A phenylalanine on one helix of SarZ, an HTH-type transcriptional regulator from Eubacteriales, lies amid a patch of greasy and positively charged side chains. An 89-residue helical minibinder is modelled against this surface.

Target sequence: MNDALESFLYGTQFRRLLEKKLGPIEQQYGLQKIDMRILLFLYKSDDHNTSTDIMQLNMFTRGHISQSLTRLQKKGYIQMIQDQEDRRCTHNYLSEKAGEIIKELKKTFQNIKDIIFENVTEEEQKVLISVVKKVSQNVKNAL

Starting binder: SLSQSLSDLFFFAMFYSAERDETVIVLLIFKLLQVYNETDNEDIQEKAFEALQIALKLDDPEVDAKKTWKELDKLMSEIIKELAEDENQ

Backbone model:
Amino acid sequence: MNDALESFLYGTQFRRLLEKKLGPIEQQYGLQKIDMRILLFLYKSDDHNTSTDIMQLNMFTRGHISQSLTRLQKKGYIQMIQDQEDRRCTHNYLSEKAGEIIKELKKTFQNIKDIIFENVTEEEQKVLISVVKKVSQNVKNAL
Amino acid sequence: SLSQSLSDLFFFAMFYSAERDETVIVLLIFKLLQVYNETDNEDIQEKAFEALQIALKLDDPEVDAKKTWKELDKLMSEIIKELAEDENQ
Repeated sequence: MNDALESFLYGTQFRRLLEKKLGPIEQQYGLQKIDMRILLFLYKSDDHNTSTDIMQLNMFTRGHISQSLTRLQKKGYIQMIQDQEDRRCTHNYLSEKAGEIIKELKKTFQNIKDIIFENVTEEEQKVLISVVKKVSQNVKNAL
Repeated sequence: SLSQSLSDLFFFAMFYSAERDETVIVLLIFKLLQVYNETDNEDIQEKAFEALQIALKLDDPEVDAKKTWKELDKLMSEIIKELAEDENQ
């Protein structure tokens, strides 16, 4: 079990699983991985929707984020509204059209979680967390 | 790359932000231990260990989960950026 989880988490297997499950959604809606990450970011971050806030997605260049926002706007999944008080600030709002994509993403993320932890009980997860807490404290005390 | 691996896992984990999902905590534990063990950068090691302690707080029902996830997000963003910078040198 340890070897299987370690191989999964340290290798490319999680990324491949994520791509396998998100790929059909990408193809159905004509979207890319970065588009999906921006949509989910906006979904979870109700009050932090400026282009500057979206630049928090550190693994993407500012150019890639800008291209994604333009693509999402053109496809009607977001609406860009310039801030009334600060014309340099643009707010990005999810449109109603994005709702179906978000629903499918939520279902897909739950499916991924169910796959990864199939037959891993809640009690096993609690024991693991407890063991890691103890080990972490021992290391901290020895420093 | 290690930075991409961490970014992908944290993207998945952030979907469950403000919650106390044990499954997500377990995933964070394993990934942060990987980062700690595989980097030679002591600053990143210290931040990875700190992030691990923050993630473990989510197991405590008396800890404010929303506040804790904001703290974790900030530190994880720093780790991912610093890892990417190391990998490009």

That residue is the target's Phe109, and the binder's first helix meets it with Phe11, Phe12 and Phe15. Binder helices 2 and 3 cover a second patch around the target's Phe117, Ile129 and Val132, while helix 4 reaches a target loop at Asn58 and Met59. All structures and binding outcomes here are computed, not measured. Each mutant is built on the running best, and its replacements are carried forward only if it ranks higher.

Are F15I, Y16W and L52A likely to make the binder stickier toward the target?

Result: No, likely less sticky. On binder helix 1, Phe15 lay against the target's Leu40, Lys106 and Phe109, and Tyr16 against its Lys113. Leu52, on helix 3, touched the target's Val132. The mutant cannot be placed reliably on SarZ, so no single replacement can be blamed.

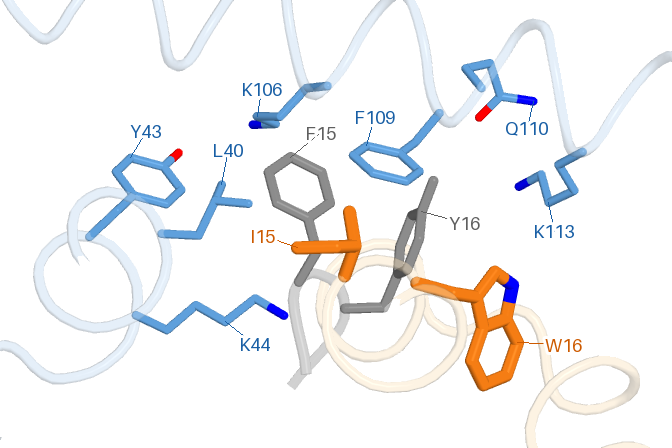
F15I and Y16W near target Leu40, Phe109 and Lys113, with old side chains in gray, new ones in orange and target residues in blue. Throughout, dashed lines are the polar contacts of just the one model drawn; the description keeps to bonds found in a majority of the models.

Do V26E and L56W confer improved recognition of the target?

Result: No, predicted recognition worsens. Val26 on binder helix 2 nestled among the target's Phe117, Gln125, Leu128 and Ile129. The binder now shifts, putting its Glu26 by the target's Ile129, Val132 and Lys133, and its Trp56 by the target's Ser136 and Lys140. A charge probably suits the greasy pocket poorly, though the bulky tryptophan may contribute.

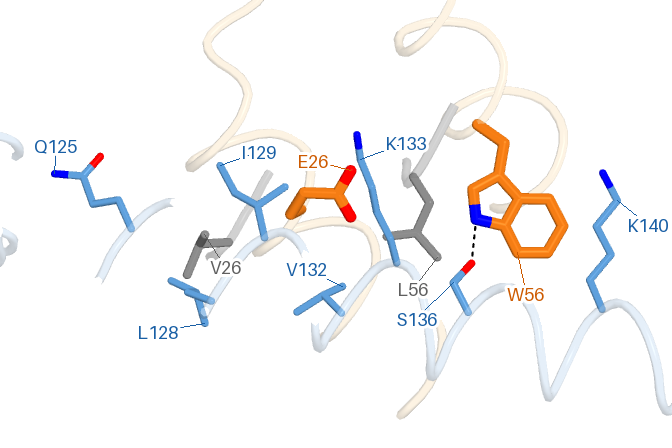
V26E and L56W beside target Leu128, Ile129, Val132 and Lys140.

Is it correct to say that the D8N mutant outperforms the running best?

Result: Incorrect; predicted binding is on par. On binder helix 1, the neutral Asn8 still rests against the target's Arg15 but gives up the aspartate's salt bridges to target Arg15 and Arg37. Those charge pairs seem to add little net benefit.

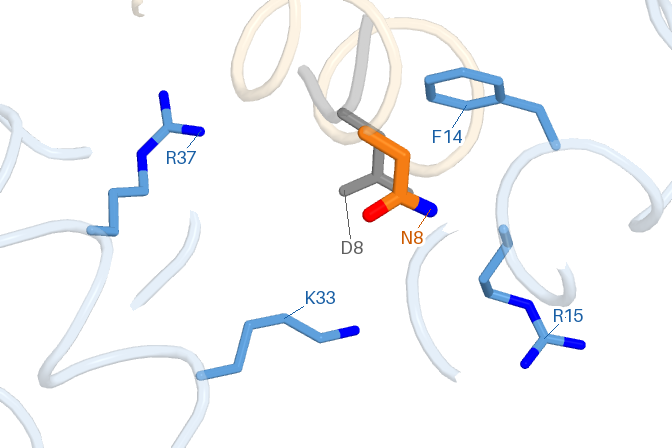
D8N beside target Arg15 and Arg37.

Is F30Y likely to make the binder stickier?

Result: No, likely unchanged. Phe30 on binder helix 2 touched the target's Leu5, Leu9 and Leu128, of which tyrosine keeps only Leu9. The position appears to tolerate an added hydroxyl on its ring.

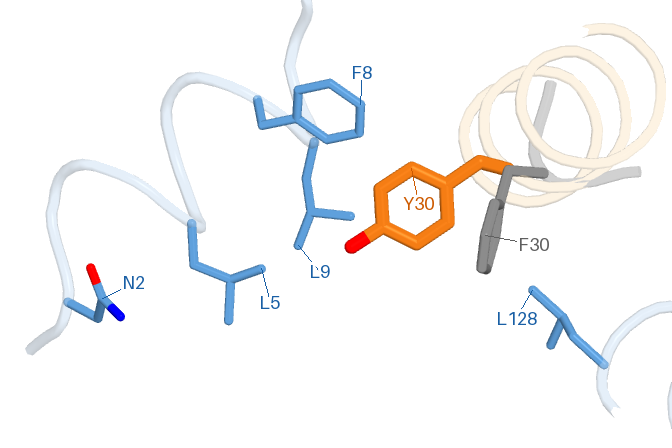
F30Y among target Leu5, Leu9 and Leu128.

Do F11Y, F15L and L27R improve recognition of SarZ?

Result: No, predicted recognition worsens sharply. The binder's Phe11 and Phe15 both pressed on the target's Leu40 and Phe109, while its Leu27 met the target's Phe117. Adding a hydroxyl, removing a ring and introducing a charge could each disturb this nonpolar packing, but the mutant has no dependable modelled arrangement to show how.

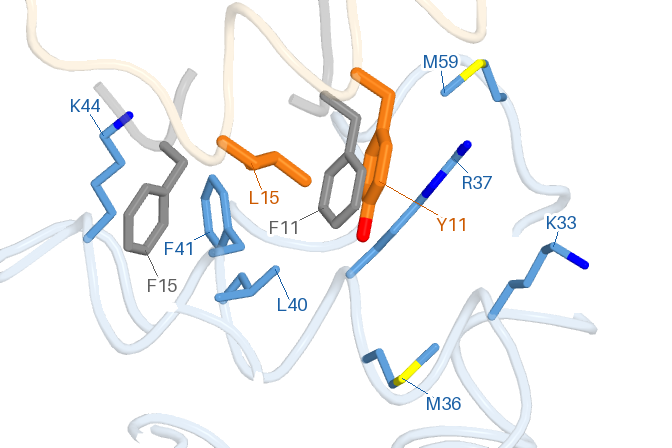
F11Y and F15L near target Arg37, Leu40 and Lys44.

Does the D8Y mutant outperform the running best?

Result: Yes, it is predicted to bind better, and Tyr8 is carried forward. The tyrosine trades the aspartate's salt bridges for broader packing across the target's Arg15, Leu18, Glu19 and Lys33, with a hydrogen bond to that glutamate. Since removing the charge with asparagine made no difference, the gain plausibly comes from the ring and its hydroxyl.

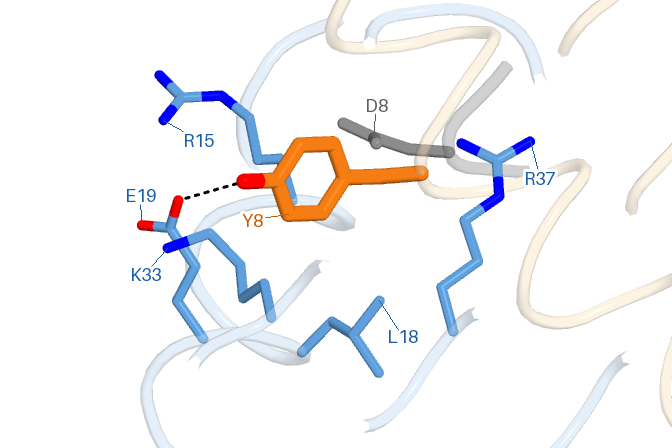
D8Y beside target Arg15, Leu18, Glu19 and Lys33.

Is F11M likely to give a stickier binder?

Result: No, likely far less sticky. Methionine on binder helix 1 still reaches the target's Arg37 and Leu40 but loses its Phe109. With only one replacement involved, this strongly suggests that a flexible hydrophobic chain cannot stand in for ring-against-ring packing here.

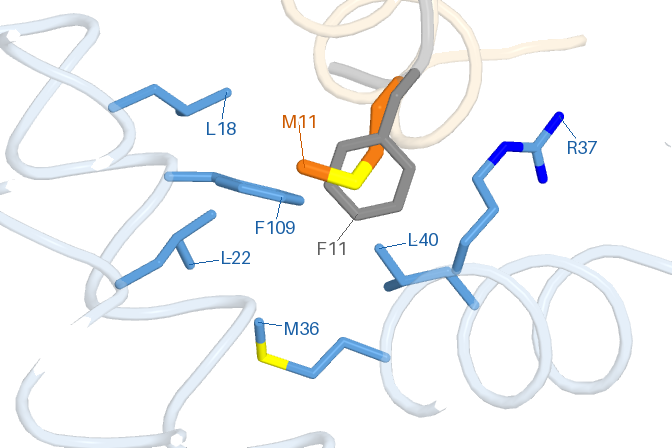
F11M beside target Arg37, Leu40 and Phe109.

Does L56V confer better recognition?

Result: No; predicted recognition is unaffected. Valine on binder helix 3 keeps leucine's contacts with the target's Val132 and Lys133 and also touches its Ile129. A smaller hydrophobic side chain seems sufficient.

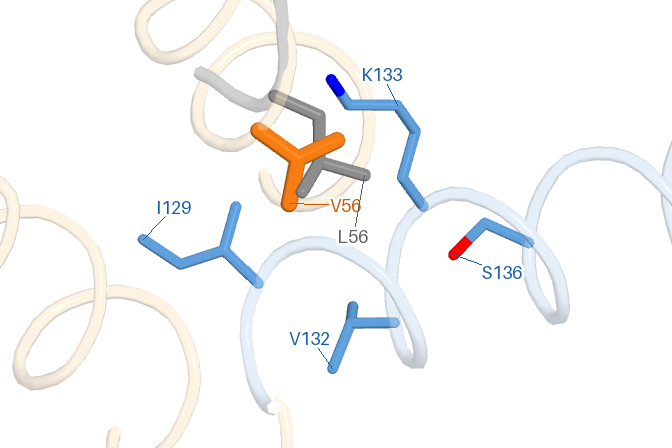
L56V against target Ile129, Val132 and Lys133.

Is it fair to say that F12W beats the running best?

Result: No; it is predicted to underperform. Both rings, on binder helix 1, sit among the target's Phe14, Phe109, Ile112 and Lys113, so the contacts do not explain the drop. The larger tryptophan may simply fit less comfortably.

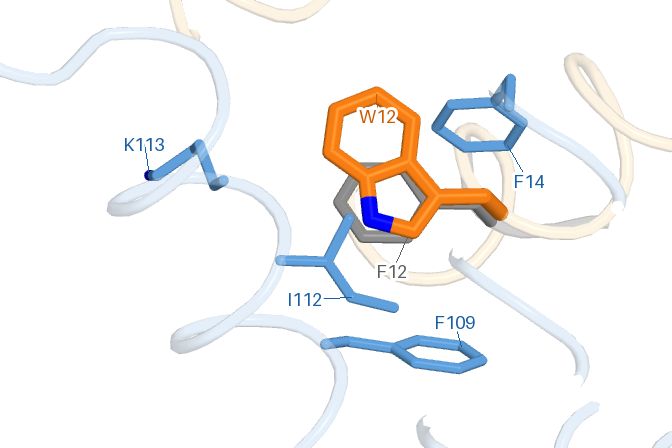
F12W among target Phe14, Phe109, Ile112 and Lys113.

Are L27V and L56I likely to make the binder stickier?

Result: No, likely less sticky. On binder helix 2, Val27 keeps the target's Phe117 but exchanges its Ile116 for its Phe8. The binder's Ile56 has the same partners as the leucine did. Because position 56 tolerated valine, the shortening at 27 is the likelier cause, though it is not tested alone.

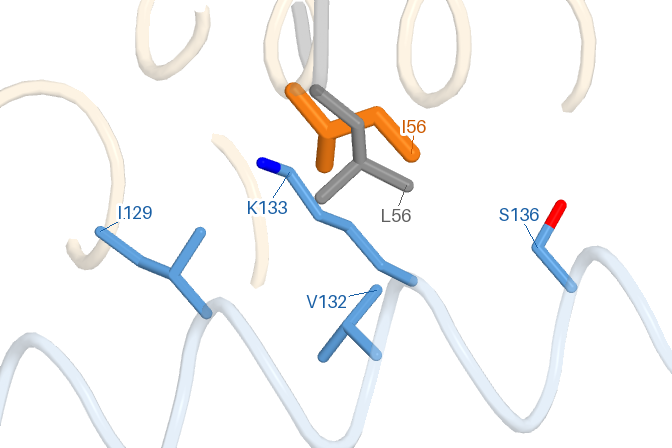
L56I against target Val132 and Lys133.

Do F30V, L56T and S77K improve recognition of the target?

Result: No, predicted recognition worsens. The binder's Val30 only grazes the target's Leu128, where the ring had rested. Its Thr56 keeps the same neighbours with a more polar side chain, and Lys77 on helix 4 hydrogen bonds to the backbone of target Gln56. The salt bridge from binder Asp59 to target Lys133 also disappears. Thinner packing may be responsible, but the replacements cannot be separated.

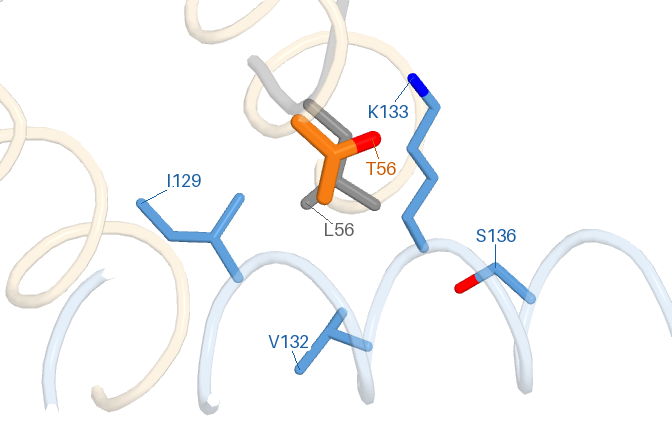
L56T near target Ile129, Val132 and Lys133.

Does the mutant with F10Q and F15M outperform the running best?

Result: Yes, it is predicted to bind better, and both helix 1 replacements stay. The binder's Phe10 had no steady partner, whereas Gln10 hydrogen bonds to the target's Asn58. Binder Met15 keeps the target's Leu40, Lys106 and Phe109 and adds its Leu105, while the neighbouring Met14 settles against target Leu40, Phe41 and Lys44. The new polar contact, methionine's adaptable shape or both could account for the gain.

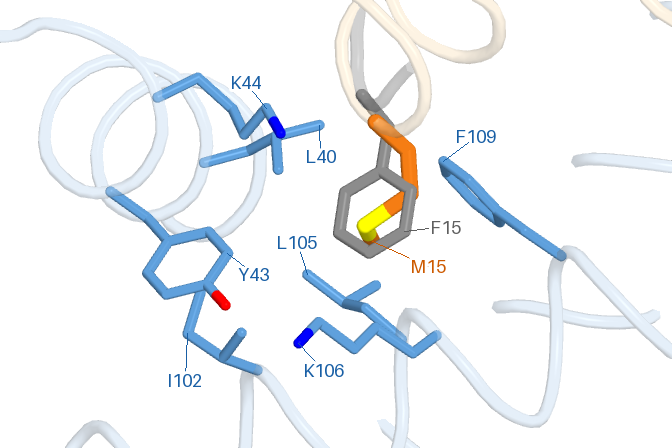
F15M among target Leu40, Leu105, Lys106 and Phe109.

Are F11E, N37W and I80N likely to yield a stickier binder?

Result: No, likely far less sticky. The binder's Glu11 retains only target Arg37, losing the target's Met36, Leu40 and Phe109. On binder helix 2, Trp37 forfeits a hydrogen bond to target Tyr10, and on helix 4, Asn80 hardly reaches target Met59. Losing the ring at 11 echoes F11M, although all three changes may hurt.

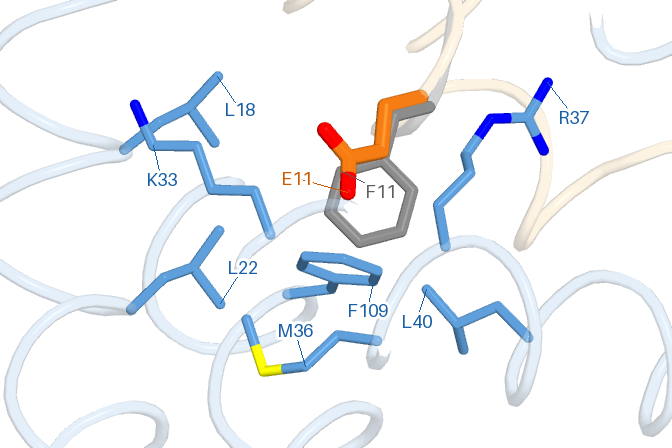
F11E near target Met36, Arg37, Leu40 and Phe109.

Does T23S confer improved recognition?

Result: Yes, predicted recognition improves, and Ser23 joins the running best. Near the start of binder helix 2, serine preserves threonine's hydrogen bonds to target Gln125 and its contact with target Phe117, while letting go of target Lys113. Dropping a methyl group may help the helix seat itself, as binder Leu27 now touches target Ile116.

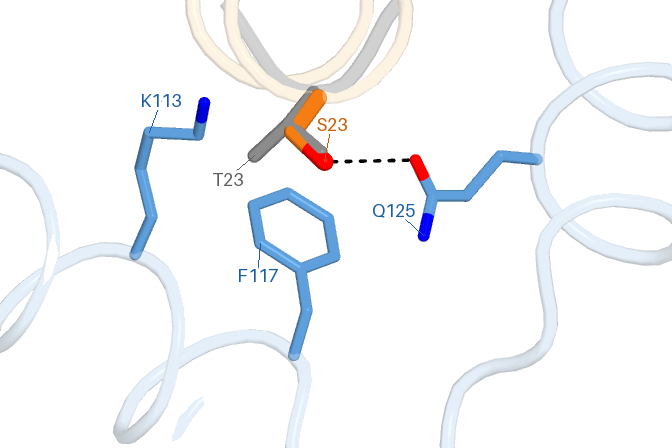
T23S beside target Lys113, Phe117 and Gln125.

Is it correct that Y8D, E22P and I80V together outperform the running best?

Result: Correct; predicted binding improves, and all three are carried forward. The binder's Glu22 sat close to the target's like-charged Glu122. Proline removes that charge, rests on target Glu122 and Lys126, and generally suits a helix's first turn. Binder Asp8 packs less widely than tyrosine but forms a salt bridge with target Lys33, and binder Val80 keeps the same loop contacts. Relief of repulsion is an appealing explanation, though no mutant isolates it.

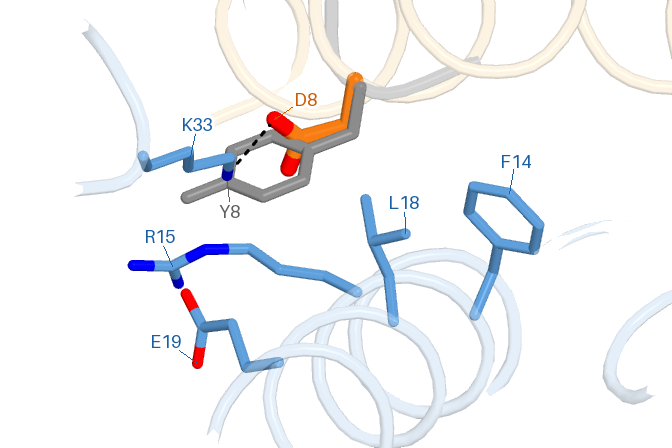
Y8D near target Leu18, Glu19 and Lys33.

Are L27I and V80I likely to make the binder stickier?

Result: No, likely unchanged. The binder's Ile27 holds on to target Phe117 but loses target Ile116, and its Ile80 meets target Asn58 and Met59 just as valine did. Both conservative replacements look tolerated, unless their effects cancel.

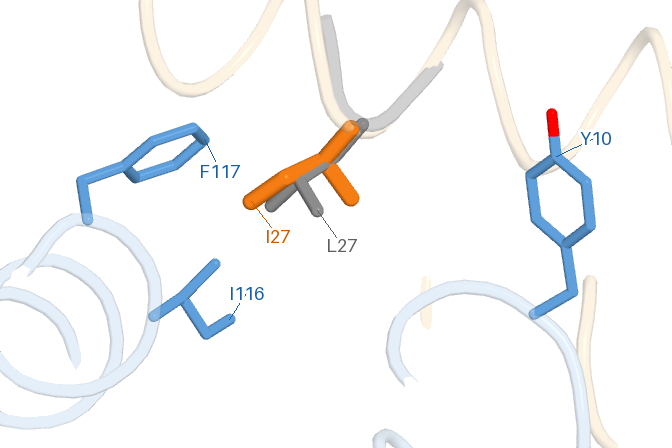
L27I beside target Ile116 and Phe117.

Do S23Q and I25W improve recognition of SarZ?

Result: No, predicted recognition worsens. On binder helix 2, Gln23 touches the target's Lys113 and Phe117 but loses serine's hydrogen bonds to target Gln125. The binder's Trp25 adds bulk without finding a partner beyond target Ile129. The missing bonds are a plausible cause, though the tryptophan may share the blame.

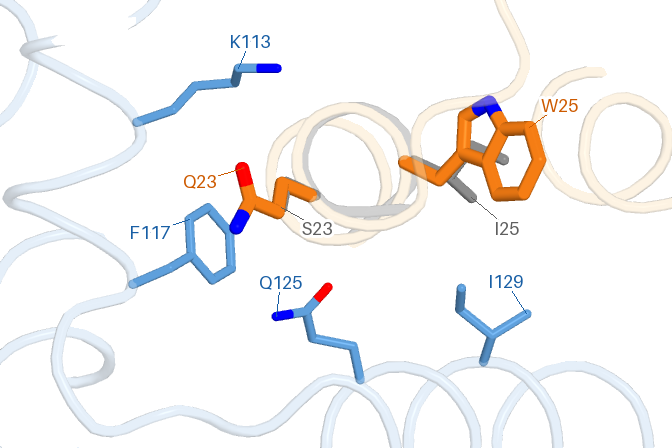
S23Q and I25W near target Phe117, Gln125 and Ile129.

The overall best is the mutant made with Y8D, E22P and I80V, which is predicted to bind far better than the start. It differs from the starting binder by F10Q, F15M, E22P, T23S and I80V, with position 8 back at aspartate.

Final binder: SLSQSLSDLQFFAMMYSAERDPSVIVLLIFKLLQVYNETDNEDIQEKAFEALQIALKLDDPEVDAKKTWKELDKLMSEIVKELAEDENQ

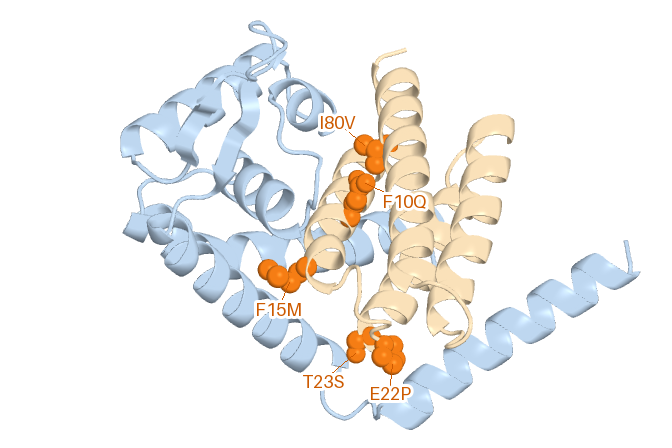
The final complex, with the target in pale blue, the binder in pale orange and side chains that differ from the start as orange spheres.

So what does SarZ want from a binder? On helix 1, the predictions favor phenylalanine at binder positions 11 and 12, both against the target's Phe109. Every mutant that replaces Phe11 fares far worse, and enlarging Phe12 to tryptophan also costs. Glutamine at 10 and methionine at 15 are favored as a pair. Position 8 is more permissive: tyrosine helps as a single replacement, yet the best design carries aspartate.

On binder helix 2, the predictions favor a small serine at 23 that hydrogen bonds to target Gln125 and, less certainly, proline at 22 in place of an acid facing target Glu122. They also favor valine at 26, leucine or isoleucine at 27 and an aromatic ring at 30, covering the target's Phe117, Leu128 and Ile129. Modest hydrophobic side chains serve at binder positions 56 and 80. The changes to avoid, judging from mutants with several replacements, are charges at 11, 26 or 27, smaller side chains at 27 or 30, and a long side chain at 23 that gives up the hydrogen bonds.